# Mutating a minibinder against urease

Target, from a eukaryotic urease: MKLSPREVEKLSLHNAGYLAQKRLARGLQLNYTEAVALIATQILEFVRDGDKTVAELMDLGKQLLGRRQVLPAVPHLLHTVQVEGTFPDGTKLITVHDAIASEDGNLKLALHGSFLPGRE

Starting binder, 68 residues: SGETLEDILAELKQDADEDPDTPQEIRDLIEKAEKVLEEGDDEEKAQILINKIAIGLMKFFAEKEANN

This is the structural model for those sequences.
Amino acid sequence: MKLSPREVEKLSLHNAGYLAQKRLARGLQLNYTEAVALIATQILEFVRDGDKTVAELMDLGKQLLGRRQVLPAVPHLLHTVQVEGTFPDGTKLITVHDAIASEDGNLKLALHGSFLPGRE
Amino acid sequence: SGETLEDILAELKQDADEDPDTPQEIRDLIEKAEKVLEEGDDEEKAQILINKIAIGLMKFFAEKEANN
Repeated sequence: MKLSPREVEKLSLHNAGYLAQKRLARGLQLNYTEAVALIATQILEFVRDGDKTVAELMDLGKQLLGRRQVLPAVPHLLHTVQVEGTFPDGTKLITVHDAIASEDGNLKLALHGSFLPGRE
Repeated sequence: SGETLEDILAELKQDADEDPDTPQEIRDLIEKAEKVLEEGDDEEKAQILINKIAIGLMKFFAEKEANN
């Protein structure tokens, strides 16, 4: 099986997000880079699902991780995550402001698309 | 992870330097982020660059692990 350079890039981003999801599912606090990778990959996963606007994705991105899901310094340093998403009508920039704004994230959203046990 | 953007970038640079296969694009972004931080007048730009570096390294390391 041969993949284009762009397809290889998309698979690589998925793996980075999956590694962060595995740590999150184990109850480990994410470091800065893991938090960024998880937010970025989940936004792209929801873009692929195809049922949300840029505004909805920006709001969803703020719900993924809370202060309890990351190391203590991360909420003070990580404010903005920018992701380019490909929509049917073109490529758009999704900017998540206040990325770590709550005490707890929504783990169902943060683990969406993972290969964790529990699929029917 | 460090307590400042400078600390985070230093850790990312160390990770990149420890692997000789690190893509040059990531090394170039690290140099750019260092310059922005040294100038000290655009924290938002520095954070965006650091996030690009972080995402790039995570993709590189994940791809390398998957190919073991």

The site spans a helical surface of the target, including Ala16, Tyr32, Thr33, Val36 and Ala40, and a neighbouring loop and strand around His79 and Thr80. The binder meets it mainly through helix 3, while helix 1 reaches the target's Tyr32. All structures and binding effects here are computed predictions, not experimental findings.

## p.Glu65Asn

The mutation p.Glu65Asn probably leaves predicted binding about as tight as before. Neither the glutamate nor the neutral asparagine at this helix 3 position holds a steady contact with the target, which may explain the indifference. Binder Leu5 picks up a contact with target Leu77, but the starting sequence remains the best design so far.

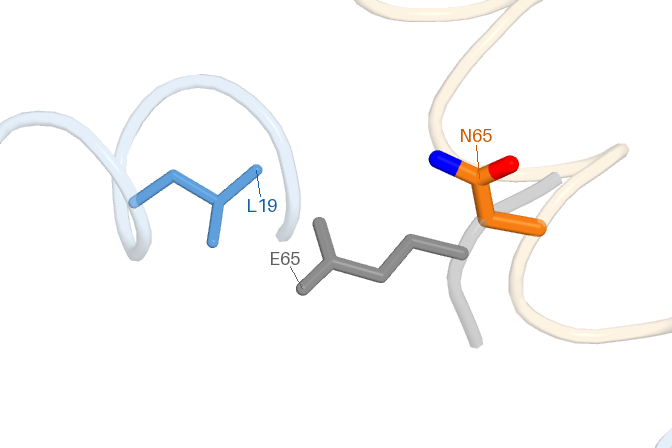
Binder p.Glu65Asn near target Leu19, with the old side chain gray, the new one orange and target residues blue. The close-ups each come from a single predicted structure, whose polar contacts are dashed; the discussion ignores those that don't recur across predictions.

## p.Ile8Val and p.Lys59Ala

One would expect the variant with p.Ile8Val and p.Lys59Ala to bind more tightly than the starting design. In helix 1, the smaller valine still rests against target Tyr32. In helix 3, Lys59 gives up its salt bridge to target Glu9 and its contact with Leu13, and the alanine sits against Ser12 instead. That bridge therefore seems dispensable, although neither mutation can be credited alone. Both are carried forward.

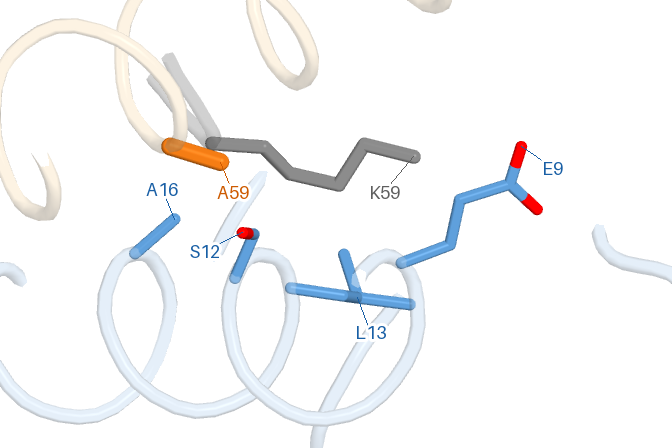
Binder p.Lys59Ala with target Glu9, Ser12, Leu13 and Ala16.

## p.Leu12Gln

With p.Leu12Gln, the predicted association improves. The helix 1 leucine only grazes target Thr33, whereas glutamine forms a hydrogen bond to it. An amide plausibly suits the threonine's polar hydroxyl better than a hydrocarbon does. Binder Ile50, Ala54 and Ile55 also gain contacts with target Tyr32, Val36 and Ala40, respectively, while binder Glu44 lets go of Thr80. The glutamine is kept.

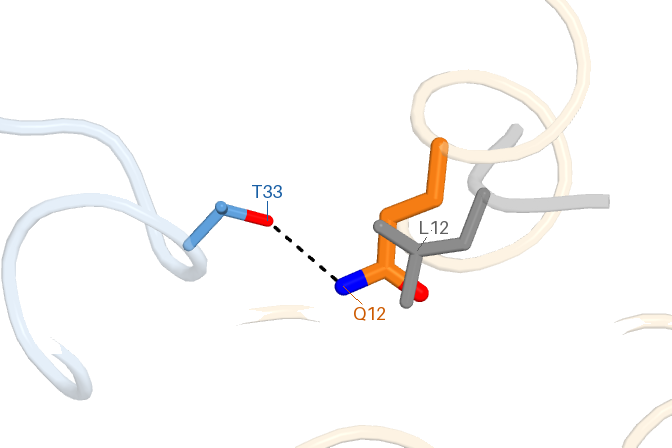
Binder p.Leu12Gln beside target Thr33.

## p.Ile50Val

The p.Ile50Val variant is predicted to bind about as well as the best design so far. Both branched, nonpolar side chains lie against target Tyr32 from helix 3, so isoleucine's extra carbon appears to add little. The design keeps Ile50.

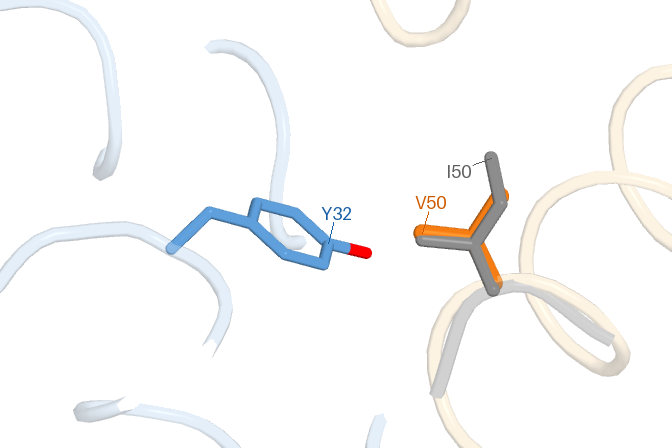
Binder p.Ile50Val beside target Tyr32.

## p.Asp7Gly

If we introduce p.Asp7Gly, the prediction is tighter binding. Neither residue at this helix 1 position touches the target steadily, so direct contacts do not explain the gain. The binder may settle differently: its Glu3, Gln47 and Ala59 now meet target Ala73, His79 and Ala16, respectively, while its Met58 leaves Ala20. This becomes the best design so far.

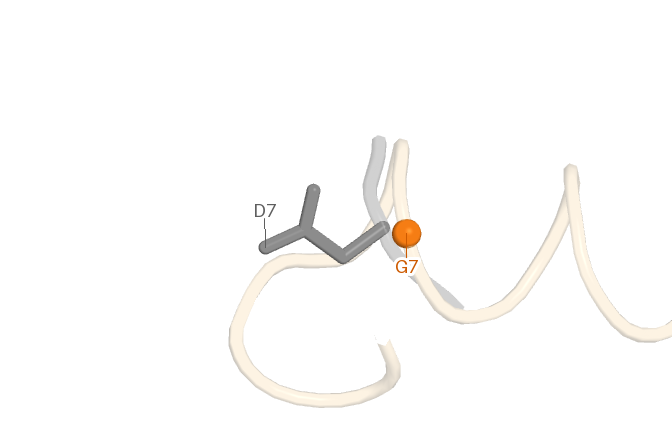
Binder p.Asp7Gly, with no target residue close enough to draw.

## p.Thr4Asp

The mutation p.Thr4Asp probably loosens modelled binding. Threonine and aspartate alike only brush target Leu77 from the loop before helix 1. The three contacts that arrived with Gly7 disappear, suggesting an indirect effect on how the binder sits, though a charge near leucine may also be unwelcome. Thr4 stays.

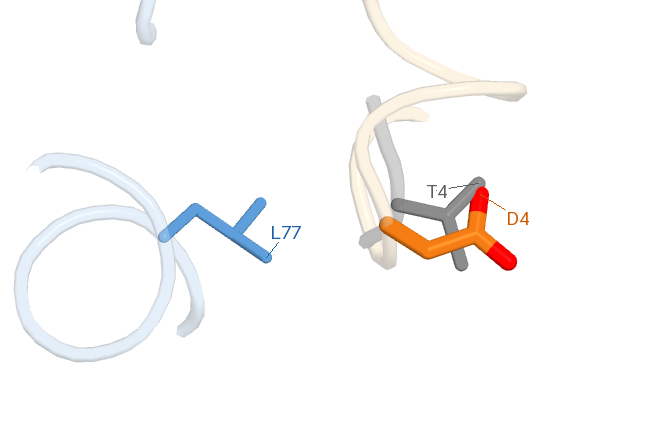
Binder p.Thr4Asp near target Leu77.

## p.Leu5Trp

One would expect p.Leu5Trp to bind far more weakly than the best design so far. Leucine in helix 1 lies against target Tyr32, and tryptophan reaches Leu77 as well. However, binder Gln47 loses its hydrogen bonds to Tyr32 and the Leu77 backbone, along with its packing on His79, despite gaining a bond to Thr80. The bulky ring may disturb this polar network, and Leu5 is retained.

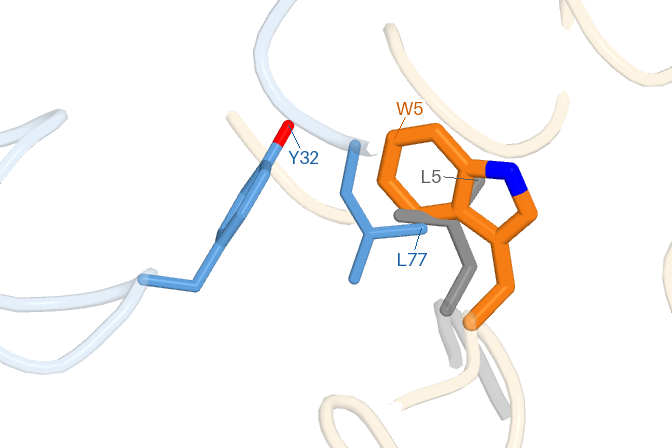
Binder p.Leu5Trp with target Tyr32 and Leu77.

## p.Val8Met

With p.Val8Met, the computed association deteriorates. Methionine keeps valine's contact with target Tyr32 and extends to Leu77. Other contacts rearrange: binder Leu5 leaves Tyr32, and binder Gln12 loses its hydrogen bond to Thr33. A longer side chain here seems to displace its helix 1 neighbours, so the design keeps valine.

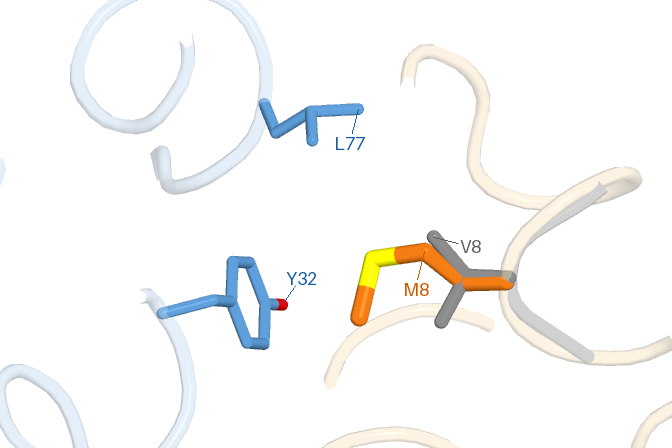
Binder p.Val8Met with target Tyr32 and Leu77, the old binder overlaid on the new pose.

## p.Asn51His

The p.Asn51His variant is expected to bind far less avidly than the best design so far. From helix 3, asparagine hydrogen-bonds to target Tyr32 and the Thr80 backbone while nestling against Tyr32 and Val36. With histidine, no reliable binding arrangement emerges, so its contacts cannot be read. Presumably the larger ring cannot reproduce the small amide's geometry. Asn51 stays.

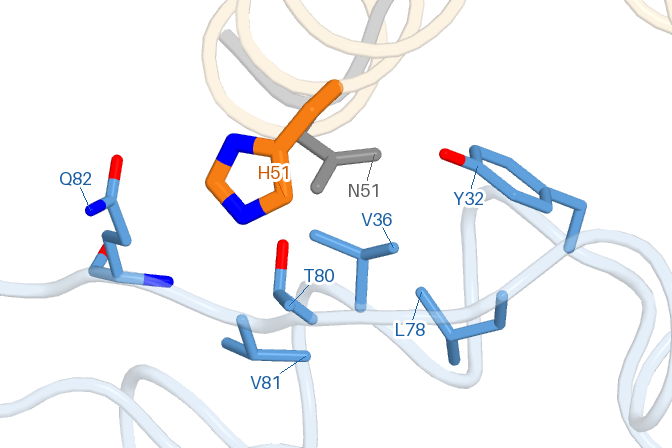
Binder p.Asn51His among target Tyr32, Val36, Leu78, Thr80, Val81 and Gln82.

## p.Gln47Glu

If we introduce p.Gln47Glu, we see looser predicted binding. This helix 3 glutamine hydrogen-bonds to target Tyr32 and the backbone of Leu77, His79 and Thr80. Glutamate keeps the latter two bonds and adds one to the His79 side chain, but loses Tyr32 and Leu77. A carboxylate cannot donate a hydrogen bond as an amide can, which likely accounts for some of the loss. Glutamine is retained.

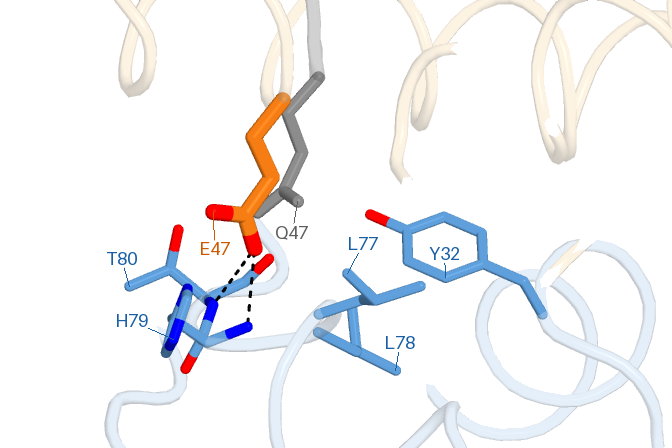
Binder p.Gln47Glu with target Tyr32 and Leu77 through Thr80.

## p.Gln12Tyr

The mutation p.Gln12Tyr probably leaves modelled binding much weaker. Tyrosine still hydrogen-bonds to target Thr33 and also presses against it, but binder Glu3, Gln47 and Ile50 lose their packing on target Ala73, His79 and Tyr32. A hydrogen bond alone is apparently not enough, and the rigid ring may shift the binder where flexible glutamine fits. Gln12 stays.

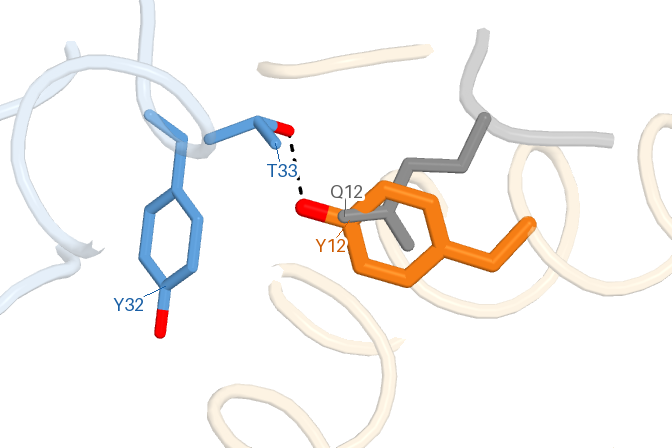
Binder p.Gln12Tyr with target Tyr32 and Thr33.

## p.Met58His

One would expect p.Met58His to bind much more weakly than the best design so far. Methionine extends from helix 3 against target Ala16, Thr33, Glu34 and Ala37. Histidine trades Thr33 for Leu19 and hydrogen-bonds to the Ala16 backbone, while binder Ala59 loses touch with Ala16. This alanine-lined patch seems to prefer a pliable, nonpolar chain to a polar ring. Methionine is kept.

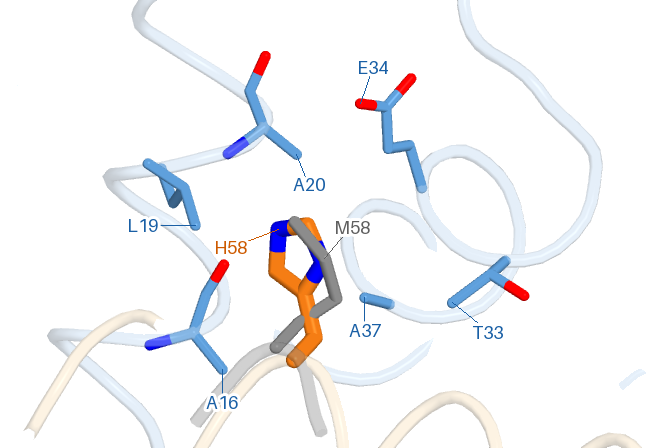
Binder p.Met58His among target Ala16, Leu19, Ala20, Thr33, Glu34 and Ala37.

## p.Ala59Met and p.Phe61Tyr

With p.Ala59Met and p.Phe61Tyr together in helix 3, the predicted association worsens. Methionine adds target Leu13 to alanine's contacts with Ser12 and Ala16, while either aromatic residue at position 61 hardly reaches Leu19. Binder Gln47 stops packing against target His79. Crowding at position 59 is possible, but the two effects cannot be separated. Neither mutation is kept.

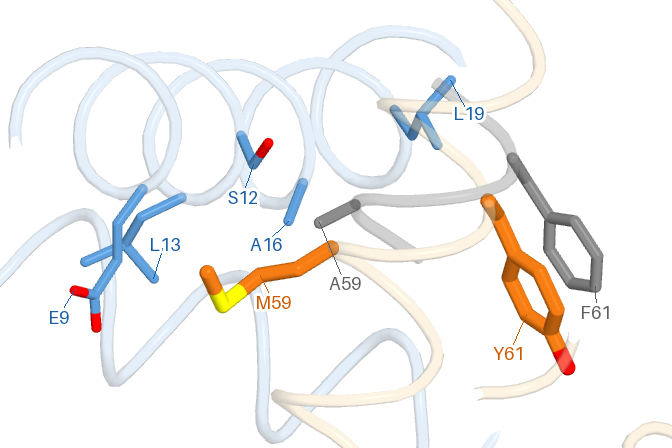
Binder p.Ala59Met and p.Phe61Tyr with target Glu9, Ser12, Leu13, Ala16 and Leu19.

## p.Gly2Arg

The p.Gly2Arg variant is predicted to bind far less avidly than the best design so far. Glycine in the N-terminal loop skims target Ala73 and Leu77, whereas arginine finds no lasting partner. Binder Leu5 leaves target Tyr32, and binder Gln12 loses its bond to Thr33. Glycine's small size or backbone freedom may help seat helix 1, and it stays.

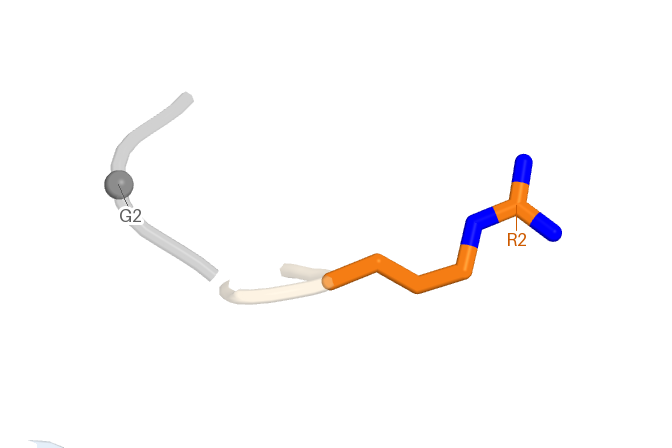
Binder p.Gly2Arg, with the old binder overlaid on the new pose and no target residue close enough to draw.

## p.Ile55Gln

If we introduce p.Ile55Gln, the computed result is much looser binding. Isoleucine in helix 3 covers target Val36 and Ala40; glutamine retains only Ala40, and binder Ala59 slips off Ala16. These nonpolar side chains offer an amide no hydrogen-bond partner, so burying it is probably costly. Ile55 is retained.

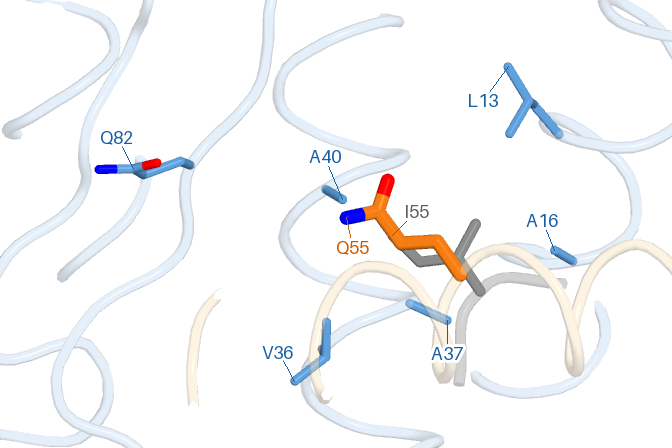
Binder p.Ile55Gln among target Leu13, Ala16, Val36, Ala37, Ala40 and Gln82.

## p.Glu65Leu

The mutation p.Glu65Leu probably weakens predicted binding. In the best design so far, Glu65 forms a salt bridge with target Lys22, and leucine exchanges this for contact with Leu19. Binder Gln47 and Ala59 also lose their packing on target His79 and Ala16. Asparagine was tolerated earlier, when the bridge was absent, so the loss could reflect either the broken bridge or a nonpolar residue at this edge. Glu65 stays.

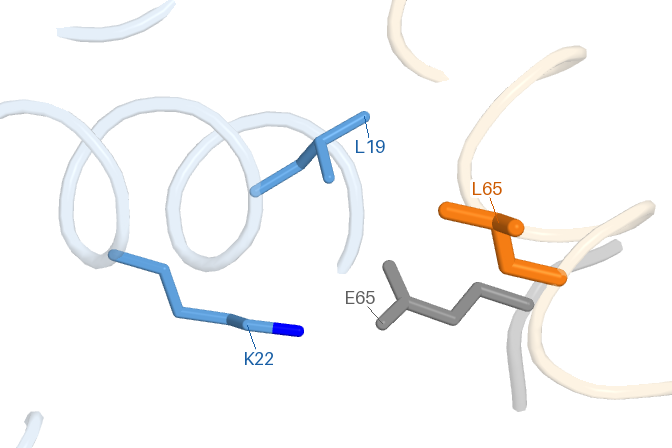
Binder p.Glu65Leu with target Leu19 and Lys22.

## p.Met58Lys and p.Glu65Asp

One would expect the variant with p.Met58Lys and p.Glu65Asp to bind far more weakly, and no trustworthy model of its complex emerges. Lysine would put a charge where methionine meets target Ala16 and Ala37, and the shorter aspartate might struggle to reach Lys22. The histidine result makes position 58 a suspect, but this design isolates neither mutation. Both are discarded.

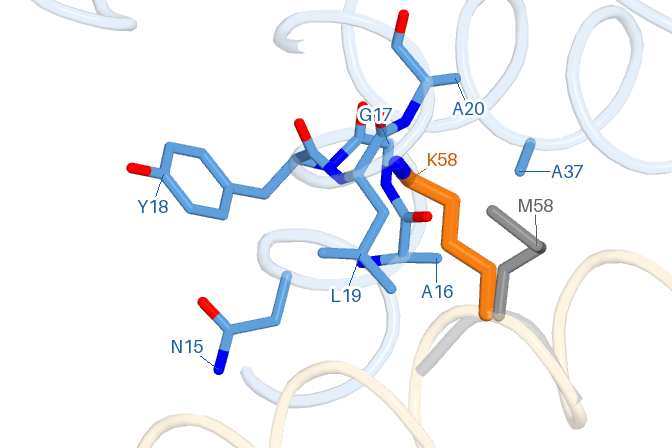
Binder p.Met58Lys with target Asn15 through Ala20 and Ala37, the variant overlaid on the earlier design's pose.

## The best design overall

Final binder: SGETLEGVLAEQKQDADEDPDTPQEIRDLIEKAEKVLEEGDDEEKAQILINKIAIGLMAFFAEKEANN

This design carries p.Asp7Gly, p.Ile8Val, p.Leu12Gln and p.Lys59Ala. It is predicted to bind far better than the starting sequence, and its interface is modelled with confidence.

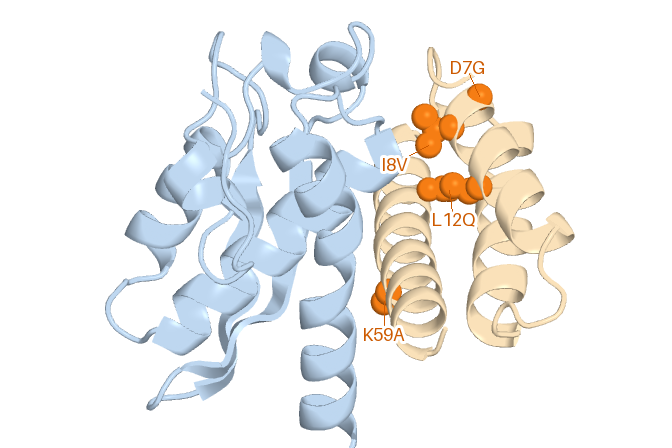
The final complex, with the target pale blue, the binder pale orange and side chains that differ from the start as orange spheres.

## What this target wants from a binder

The predictions favor amides at binder Gln47 and Asn51, linking target Tyr32 to the backbone around Thr80, and at binder Gln12, facing Thr33. They favor nonpolar Ile55 against target Val36 and Ala40, and flexible, nonpolar Met58 against Ala16 and Ala37. Around target Tyr32, modest aliphatic side chains do well: leucine at binder position 5, valine at 8, and isoleucine or valine at 50.

At the margins, the models favor binder Gly2, Thr4 and Gly7, whose effects seem indirect, and Glu65 opposite target Lys22. Ala59 is supported only in combination with other mutations.

The predictions argue against extra bulk at binder positions 5, 8, 12 and 51, a negative charge at 47, and polar replacements at 55 and 58. A side chain that gains contacts of its own often costs the binder others elsewhere.